Designing a minibinder for a FlgD/Vpr Ig-like domain

A phenylalanine sits on a strand near the end of our target, with an arginine in the loop just before it. The target is a FlgD/Vpr Ig-like domain-containing protein from a candidate division KSB1 bacterium, and the binder has 85 residues. Every structure and binding effect here is computed, and none is measured.

Target sequence: MARRLHDPGDLPKSFDDEEVISDQSPVTSYELSQNYPNPFNPSTTISFQLPVISEVLLSIFNTNGQLVKKLAAGEMGPGRHNLVWDATDARGQRVASGVYLYVLKAGDPSAGSGRGFTAQRKLVLMK

Starting binder: DEDDFLYLIIRPFDENDLNLLMPSKEYLEDVLEKAEEKGRYFFFKAKSFEELLEKVKETLKEEFDEDEVDFDEVEKILEIMYKNQ

Computed backbone of the complex, before any changes:
């Protein structure tokens, strides 16, 4: 079951036959993509891929390792996902220009605790 | 045992400094296969985070000059990843 990520409002109304349901998410591996734009102002899109239903945590940190914001937490379905960071912290306050880190922690919930994938990339905010 | 190992793959990218991936053992082969498809990568296996850091620093210093890779920054990033796994 897909999580309530924003589907495009222009979702095609083609009714897939039951035999073509598997064509919805042709991803085969966990992946964390570079954000776009980068450098960015005022917002950037972070993209990642899940090959299966996964327990996901995507977090923004400053370079001192302090958590700035959790952009996603919980179970998410297979496929490609896009999240927007507007350069605000958890209180909604705009953060300072500079380098930040985004970290994806994802794992197959059926594989048990401690099984997963963690990846990290940098992003650059230039106000 | 082997379930207690830390695994790290580092893939250099031109757009950013380094892409760092810490898979559990169950996903290690998949991550290595994708890294091999994309080109150059470094693979590390260690029983502790301190051992991992020493292996990473030794390898990166052999493979890169200090103006190609900021080793202190890589250490800080790995600490963030390890604390949040």
């Amino acid at each position: 079951m897909a999580r309530r990520l924003h589907d495009p409002g222009d979702l095609p109304k083609s009714f897939d036959d039951e035999e073509v349901i598997s064509d919805q998410s042709p991803v085969t591996s966990y992946e964390l993509s570079q954000n776009y734009p980068n450098p960015f102002n005022p917002s950037t899109t972070i993209s990642f891929q899940l090959p299966v239903i996964s327990e996901v945590l995507l977090s923004i940190f400053n370079t001192n390792g302090q958590l700035v914001k959790k952009l996603a937490a919980g179970e998410m379905g297979p496929g490609r996902h896009n999240l927007v960071w507007d350069a605000t912290d958890a209180r909604g306050q705009r953060v300072a220009s500079g380098v930040y880190l985004y970290v994806l922690k994802a794992g197959d919930p059926s594989a048990g605790s401690g099984r997963g994938f963690t990846a990290q990339r940098k992003l650059v905010l230039m106000k | 045992d082997e379930d207690d190992f830390l695994y790290l793959i580092i893939r250099p990218f031109d757009e950013n400094d380094l892409n760092l991936l810490m898979p559990s053992k169950e996903y290690l082969e998949d991550v290595l296969e994708k890294a091999e498809e994309k080109g150059r990568y470094f693979f590390f296996k260690a029983k502790s985070f301190e051992e991992l850091l020493e292996k990473v620093k030794e390898t990166l210093k052999e493979e890169f000059d200090e103006d190609e890779v900021d080793f202190d920054e890589v250490e800080k990033i790995l600490e963030i990843m390890y604390k949040n796994q």

In the starting model, the binder's second strand pairs with the target strand that carries Phe117, while its third helix lies across target Phe61, Leu101 and Gln120. Each round edits the running best, initially this starting binder, and is compared with it. Edits carry forward only when the running best changes.

Q: Suppose we swap in Glu15→Asp/Asp30→Tyr. Is that an upgrade for binding?

A: No, a large predicted downgrade. Binder Glu15, in a loop, only grazes target Gln34, and Asp30, in the first helix, grazes target Thr28. The variant has no reliable pose. Trading a small acid for a bulky ring may be the trouble, though such faint contacts explain little.

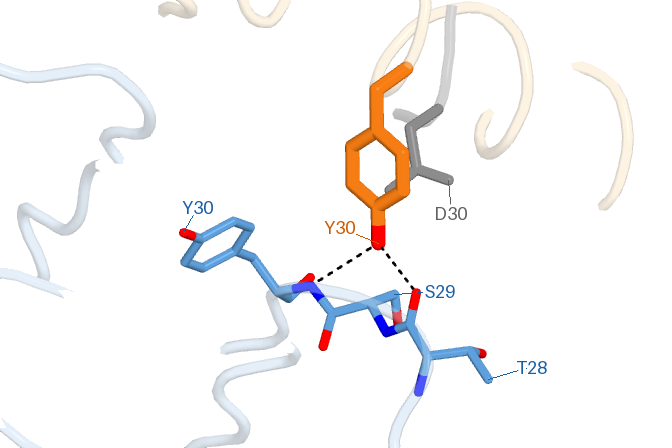
Asp30→Tyr near target Thr28, Ser29 and Tyr30, with the old side chain gray, the new one orange and target residues blue. Throughout, dashed lines are the polar contacts of just the one model drawn; the description keeps to bonds found in a majority of the models.

Q: Imagine a binder differing only by Leu20→Val/Asp30→Phe. How does its affinity compare?

A: Its predicted affinity is far lower. Binder Leu20 pairs backbone to backbone with target Gln120, and the variant cannot be placed confidently. Valine generally suits strands and can make the same bond, so suspicion falls on the second ring tried at position 30, without proof.

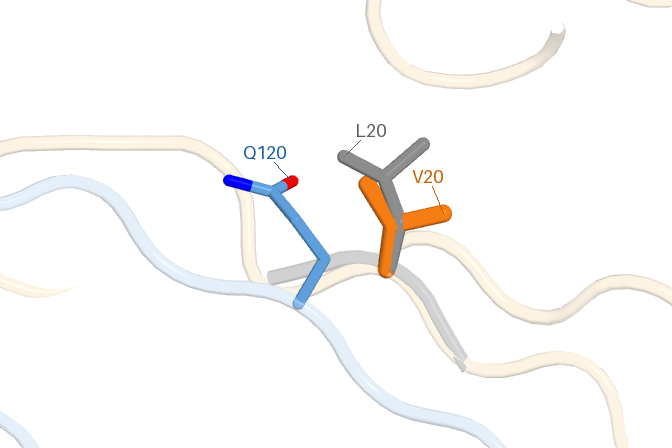
Leu20→Val beside target Gln120, overlaid on the earlier pose.

Q: Before we order Glu26→Val/Ile80→Thr, does it hurt binding?

A: Yes, predicted binding suffers badly. Binder Glu26 forms a salt bridge from its loop to target Arg115, and Ile80, in the third helix, rests on target Phe61, Gly65 and Leu101. No dependable pose remains. Losing the charge or putting a hydroxyl on that greasy patch could each be costly.

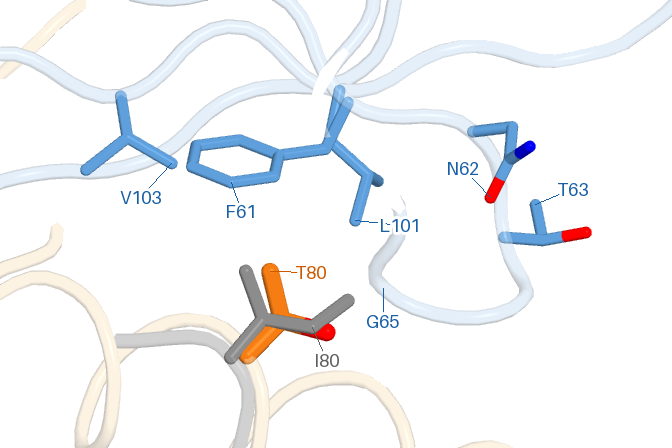
Ile80→Thr near target Phe61, Gly65, Leu101 and Val103, overlaid on the earlier pose.

Q: Pick the word for Ser24→Val/Asn84→Gln: stronger or weaker?

A: Much weaker, by prediction. Binder Ser24, just past the second strand, touches target Arg115 and hydrogen-bonds to the Gly116 backbone, while Asn84, in the third helix, leans on target Phe61. The variant finds no convincing placement. This loop may be particular about shape, but the edits cannot be separated.

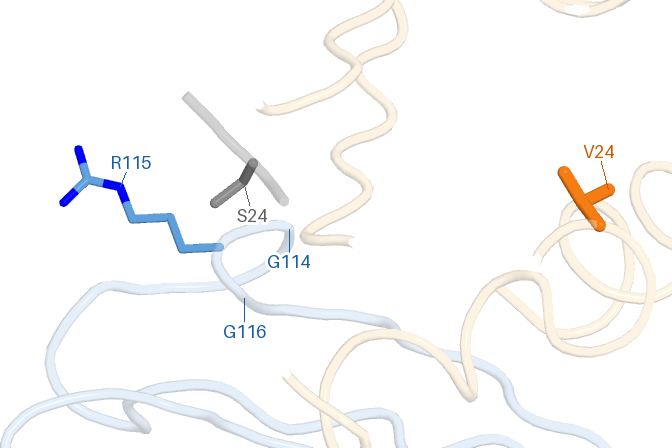
Ser24→Val by target Gly114, Arg115 and Gly116, overlaid on the earlier pose.

Q: Would Glu15→Asp/Tyr27→Ala be an upgrade?

A: No, the prediction is more of a wash. Binder Tyr27, in a loop, lies against target Tyr30 and Gly116 and hydrogen-bonds to the Asp108 backbone. Alanine keeps only the Tyr30 contact, so the ring appears dispensable. Binder Asp15 makes no lasting contact, and its being tolerated here points toward Asp30→Tyr as the first round's problem.

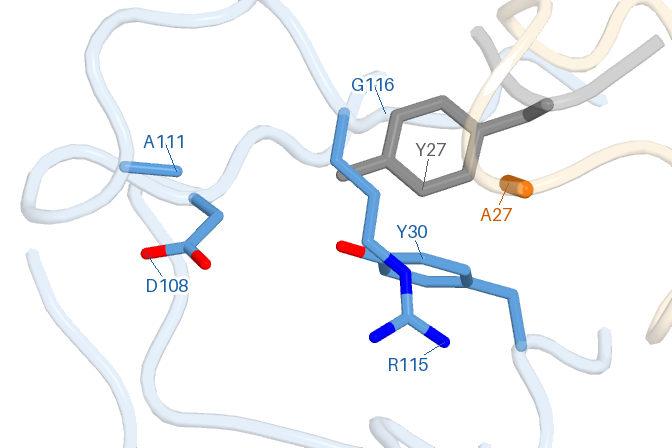
Tyr27→Ala near target Tyr30, Asp108 and Gly116.

Q: How does affinity compare if the only changes are Asn16→Gln/Met81→Tyr?

A: It is predicted to be far lower. Binder Asn16, in a loop, brushes target Gln34, Asn38 and Lys122. Met81, in the third helix, sits on target Thr118, Ala119 and Gln120. No trustworthy pose emerges. A rigid ring may fit less easily than flexible methionine, although the longer amide could contribute.

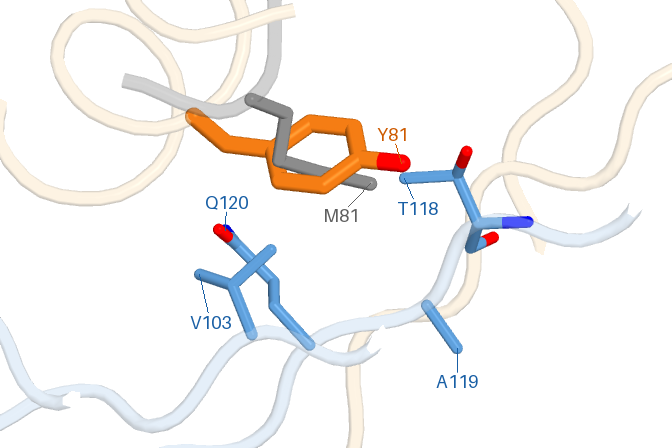
Met81→Tyr near target Val103, Thr118, Ala119 and Gln120.

Q: Does Leu28→Val/Lys38→His hurt binding?

A: No, it is predicted to help, and it becomes the running best. Both positions are in the binder's first helix, and neither leucine nor valine at 28 steadily touches the target. His38 gives up the lysine's salt bridge to target Glu31, and binder Tyr27 loses its bond to target Asp108. The contacts do not explain the gain.

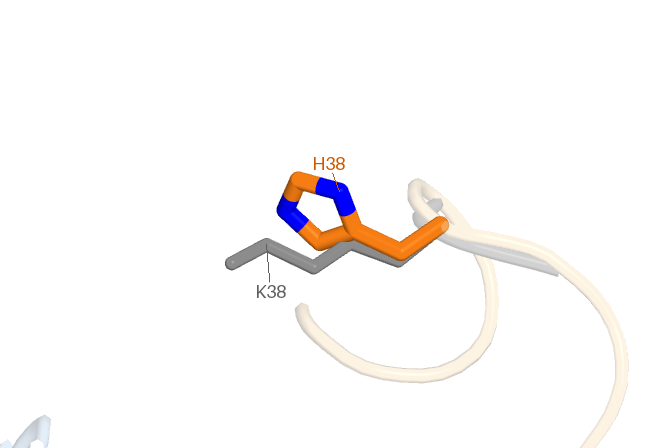
Lys38→His, with the old binder overlaid on the new pose and no target residue near enough to draw.

Q: Stronger or weaker with Leu20→Asn/Met81→Ser?

A: Much weaker in the model. The binder's Leu20 backbone pairs with target Gln120, and its Met81 covers target Thr118 through Gln120. The variant has no credible pose. Both edits put smaller, polar groups beside the same target strand, plausibly removing nonpolar packing.

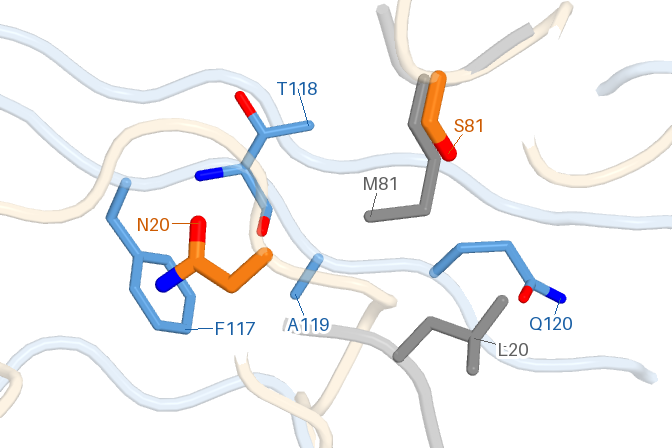
Leu20→Asn and Met81→Ser along target Phe117 to Gln120, overlaid on the earlier pose.

Q: Suppose we try Leu21→Trp/Asp30→Asn. An upgrade?

A: No, a steep predicted downgrade. Binder Leu21, on the pairing strand, nestles against target Phe117 and Ala119, while Asp30 skims target Thr28 and Ser29. The pose becomes unreliable. Tryptophan may be too large, but every replacement of Asp30 has accompanied a collapse, so that acid may matter too.

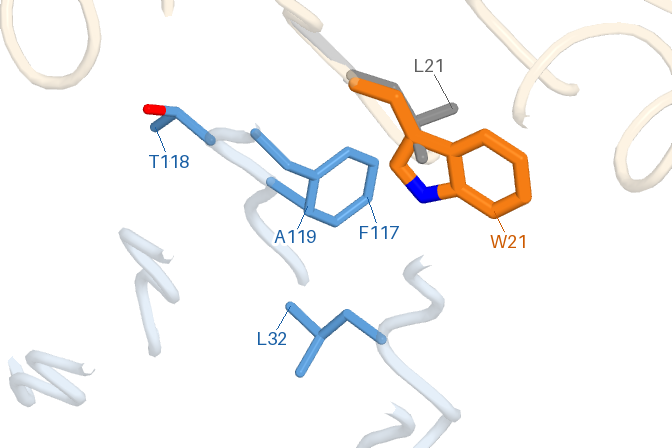
Leu21→Trp near target Leu32, Phe117 and Ala119.

Q: Imagine Phe13→Trp/Pro23→Leu. Where does affinity land?

A: Lower than the running best's, by prediction. On the binder's first strand, Trp13 lies against target Arg121 as phenylalanine did. In the loop, Leu23 presses on target Phe117, which proline only grazed. The pose moves, bringing binder Lys34 onto target Ser29 and binder Asn84 onto target Phe61. Added contact evidently need not mean a better fit.

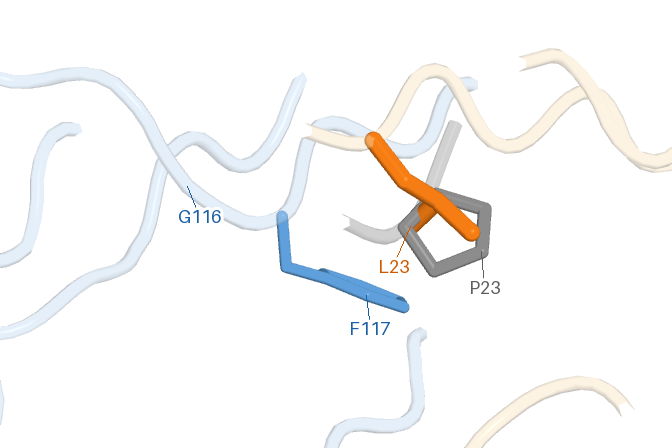
Pro23→Leu beside target Gly116 and Phe117.

Q: Would ordering Asp17→Met/Ser24→Trp cost us binding?

A: Yes, the predicted loss is large. Binder Asp17, on the second strand, sits lightly against target Gln34 and Lys122, and Ser24 fits closely against target Arg115 and Gly116. The variant settles nowhere with confidence. It removes an acid near a lysine and may crowd the loop with a large ring.

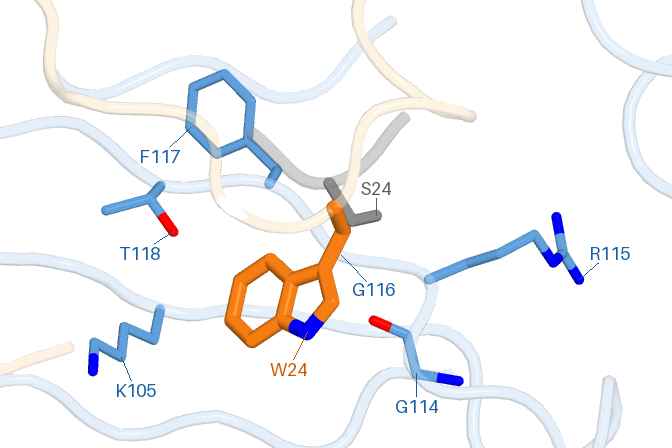
Ser24→Trp near target Arg115, Gly116 and Phe117.

Q: Which word fits Glu29→Gln/Met81→Tyr, stronger or weaker?

A: Weaker, as computed. Position 29, in the binder's first helix, has no steady contact either way. Tyr81 keeps methionine's partners and adds target Val103. Binder Leu20 now rests on target Gln120, but binder Phe13 leaves target Arg121. Tyrosine can thus be accommodated, though appearing in two losing variants suggests an awkward fit.

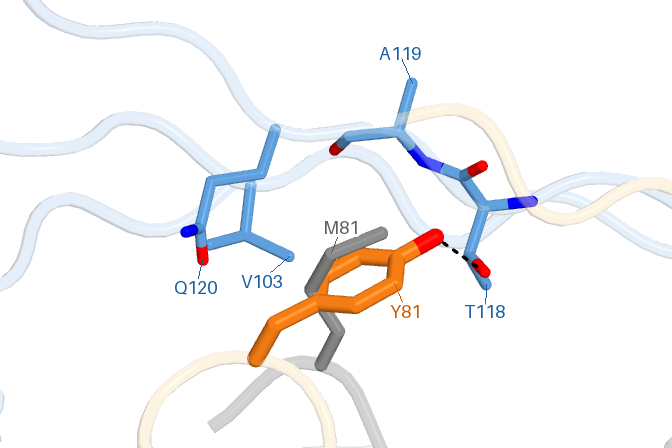
Met81→Tyr against target Val103 and Thr118 to Gln120.

Q: Is Leu18→Tyr/Lys55→Trp an upgrade?

A: No, it is a major predicted downgrade. Binder Leu18, on the second strand, scarcely reaches target Gln120, and Lys55, in the second helix, has no steady partner. The variant lacks a reliable pose. The contacts offer no explanation, though the rings might disturb the binder's own fold.

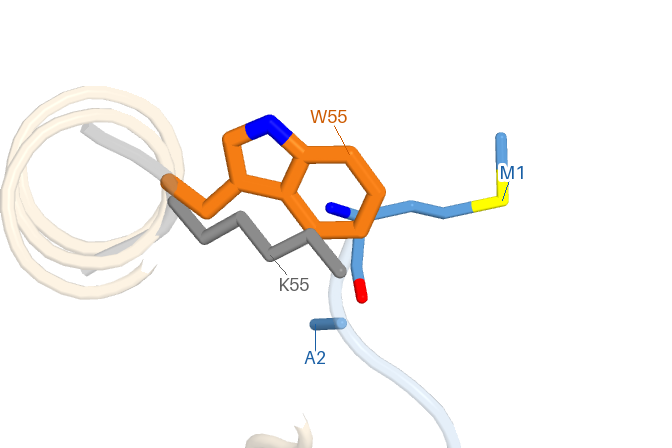
Lys55→Trp near target Met1 and Ala2, overlaid on the earlier pose.

Q: What happens to affinity with Asp17→Trp/Glu26→Asp?

A: Predicted affinity falls sharply. Binder Asp17 lies near target Lys122, Glu26 forms its salt bridge with target Arg115, and the variant cannot be confidently placed. One acid is gone and the other is shorter. Both positions have now been replaced twice in heavy losses, hinting that charge and reach matter beside these basic residues.

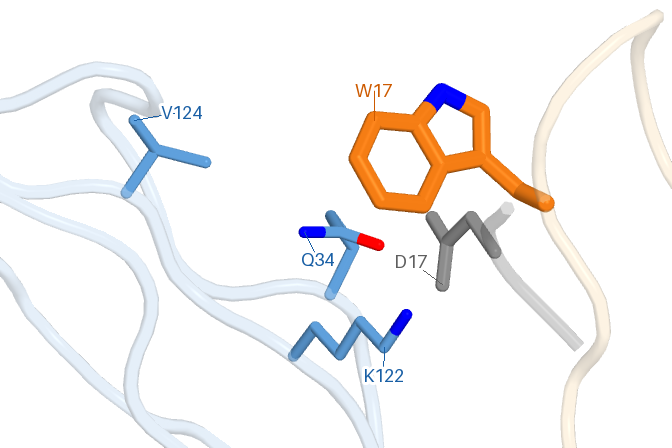
Asp17→Trp near target Gln34, Lys122 and Val124, overlaid on the earlier pose.

Q: Before Ile80→Leu/Met81→Leu goes on the order sheet, does it hurt?

A: No, predicted binding improves, and this is the new running best. Binder Leu80 keeps target Phe61 but lets go of Gly65. Leu81 keeps target Thr118 through Gln120 and adds Val103, while binder Gln85 loses a backbone hydrogen bond to target Lys105. Tyrosine also reached Val103, so the likelier advantage is leucine's moderate size, greasiness and comfort in a helix. Neither edit earns the credit alone.

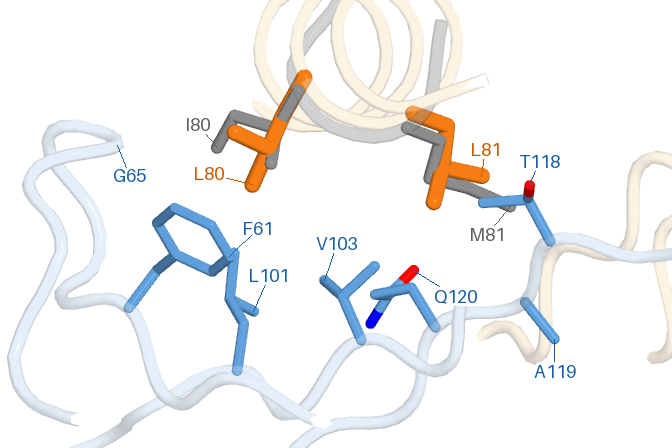
Ile80→Leu and Met81→Leu against target Phe61, Val103 and Thr118 to Gln120.

Q: Is Phe13→Ile/Glu73→Tyr stronger or weaker?

A: Weaker, according to the model. Binder Ile13 hardly reaches target Arg121, on which the ring lay. In the third helix, Tyr73 trades a salt bridge with target Lys122 for glancing contact with Val99 and Leu101. Binder Asp17 and Glu26 gain packing on target Lys122 and Arg115, respectively, but binder Arg11 nears the like-charged target Arg121. The lost stacking and charge pairing probably outweigh the gains.

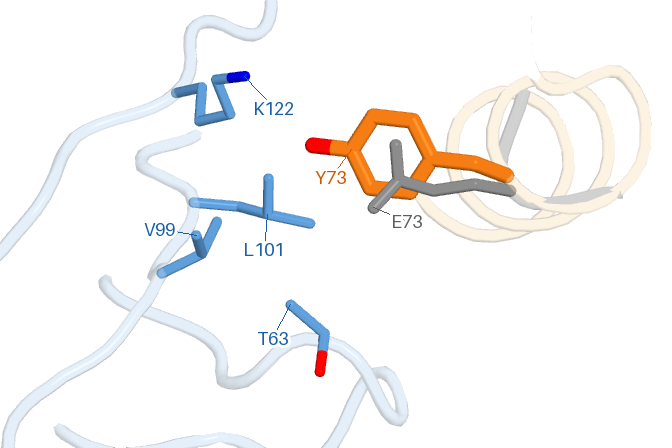
Glu73→Tyr near target Val99, Leu101 and Lys122.

Q: Suppose we swap in Ser24→Pro/Asn84→Leu. Is that an upgrade?

A: Yes, a predicted upgrade, and it takes over as the running best. Binder Pro24 gives up serine's backbone bond to target Gly116 and rests on both Gly116 and Phe117. Leu84 makes a backbone hydrogen bond to target Lys105, which asparagine only brushed. The pose shifts: binder Leu6 meets target Arg115, Pro23 meets target Phe117 and Leu81 bonds to target Thr118, while binder Tyr27 and Val31 leave target Gly116 and Phe117. A compact, rigid proline may shape this loop as valine and tryptophan cannot, though Leu84 may share the credit.

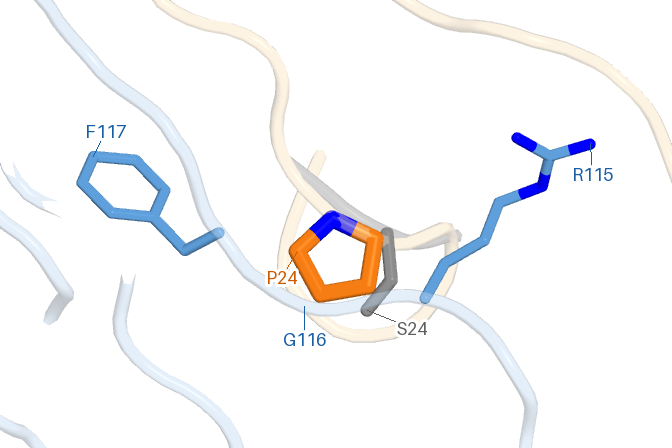
Ser24→Pro by target Arg115, Gly116 and Phe117, with the old binder overlaid on the new pose.

Q: Imagine a version with Phe5→Gln/Met22→Ser. How does its affinity compare?

A: It is predicted to be lower. Gln5, in a binder loop, loses phenylalanine's faint touch on target Arg115. Ser22 keeps the strand's backbone pairing with target Thr118. Binder Tyr27 gains target Ser29 and Leu80 bonds to target Lys105, but binder Pro23 leaves target Phe117, and Leu81 loses its Thr118 bond and Gln120 packing. The original nonpolar side chains may support their neighbors.

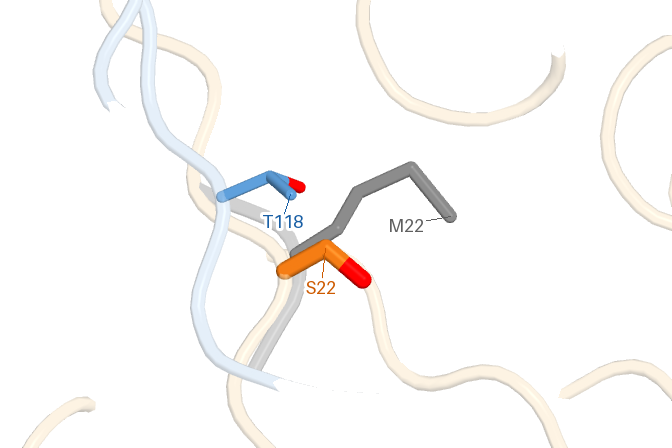
Met22→Ser beside target Thr118.

The best design overall carries Ser24→Pro/Leu28→Val/Lys38→His/Ile80→Leu/Met81→Leu/Asn84→Leu. It is predicted to bind far better than the starting binder, with a confidently modelled interface.

Final binder: DEDDFLYLIIRPFDENDLNLLMPPKEYVEDVLEKAEEHGRYFFFKAKSFEELLEKVKETLKEEFDEDEVDFDEVEKILELLYKLQ

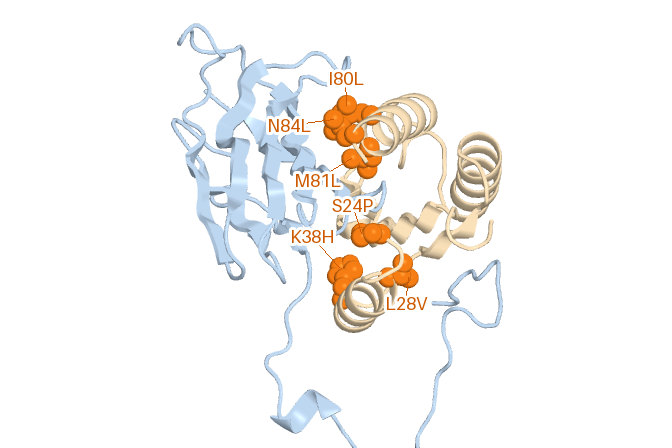
The whole final complex, with the target pale blue, the binder pale orange and side chains that differ from the start as orange spheres.

So what does this target want? The predictions favor a binder strand whose positions 20 and 22 pair with target Gln120 and Thr118, with leucine at 20 and methionine at 22 retained. They favor binder Leu21 and prolines at 23 and 24 gathered around target Phe117. From the third helix they favor medium aliphatic side chains: Ile77 on target Leu101 and Gln120, Leu80 on target Phe61, Leu81 on target Thr118 through Gln120, and leucine at 84.

For the target's basic residues, the final model pairs binder Asp4 with Arg115, binder Asp17 and Phe13 with Arg121, and binder Glu73 with Lys122. Keeping binder Glu26 and Asp30 also looks prudent, whereas the Tyr27 ring and the Lys38 salt bridge appear expendable. The predictions disfavor large rings at binder positions 21, 24, 30 and 81, and small polar groups at 20, 22, 80 and 81. Since every edit came with a partner, these preferences remain inferences.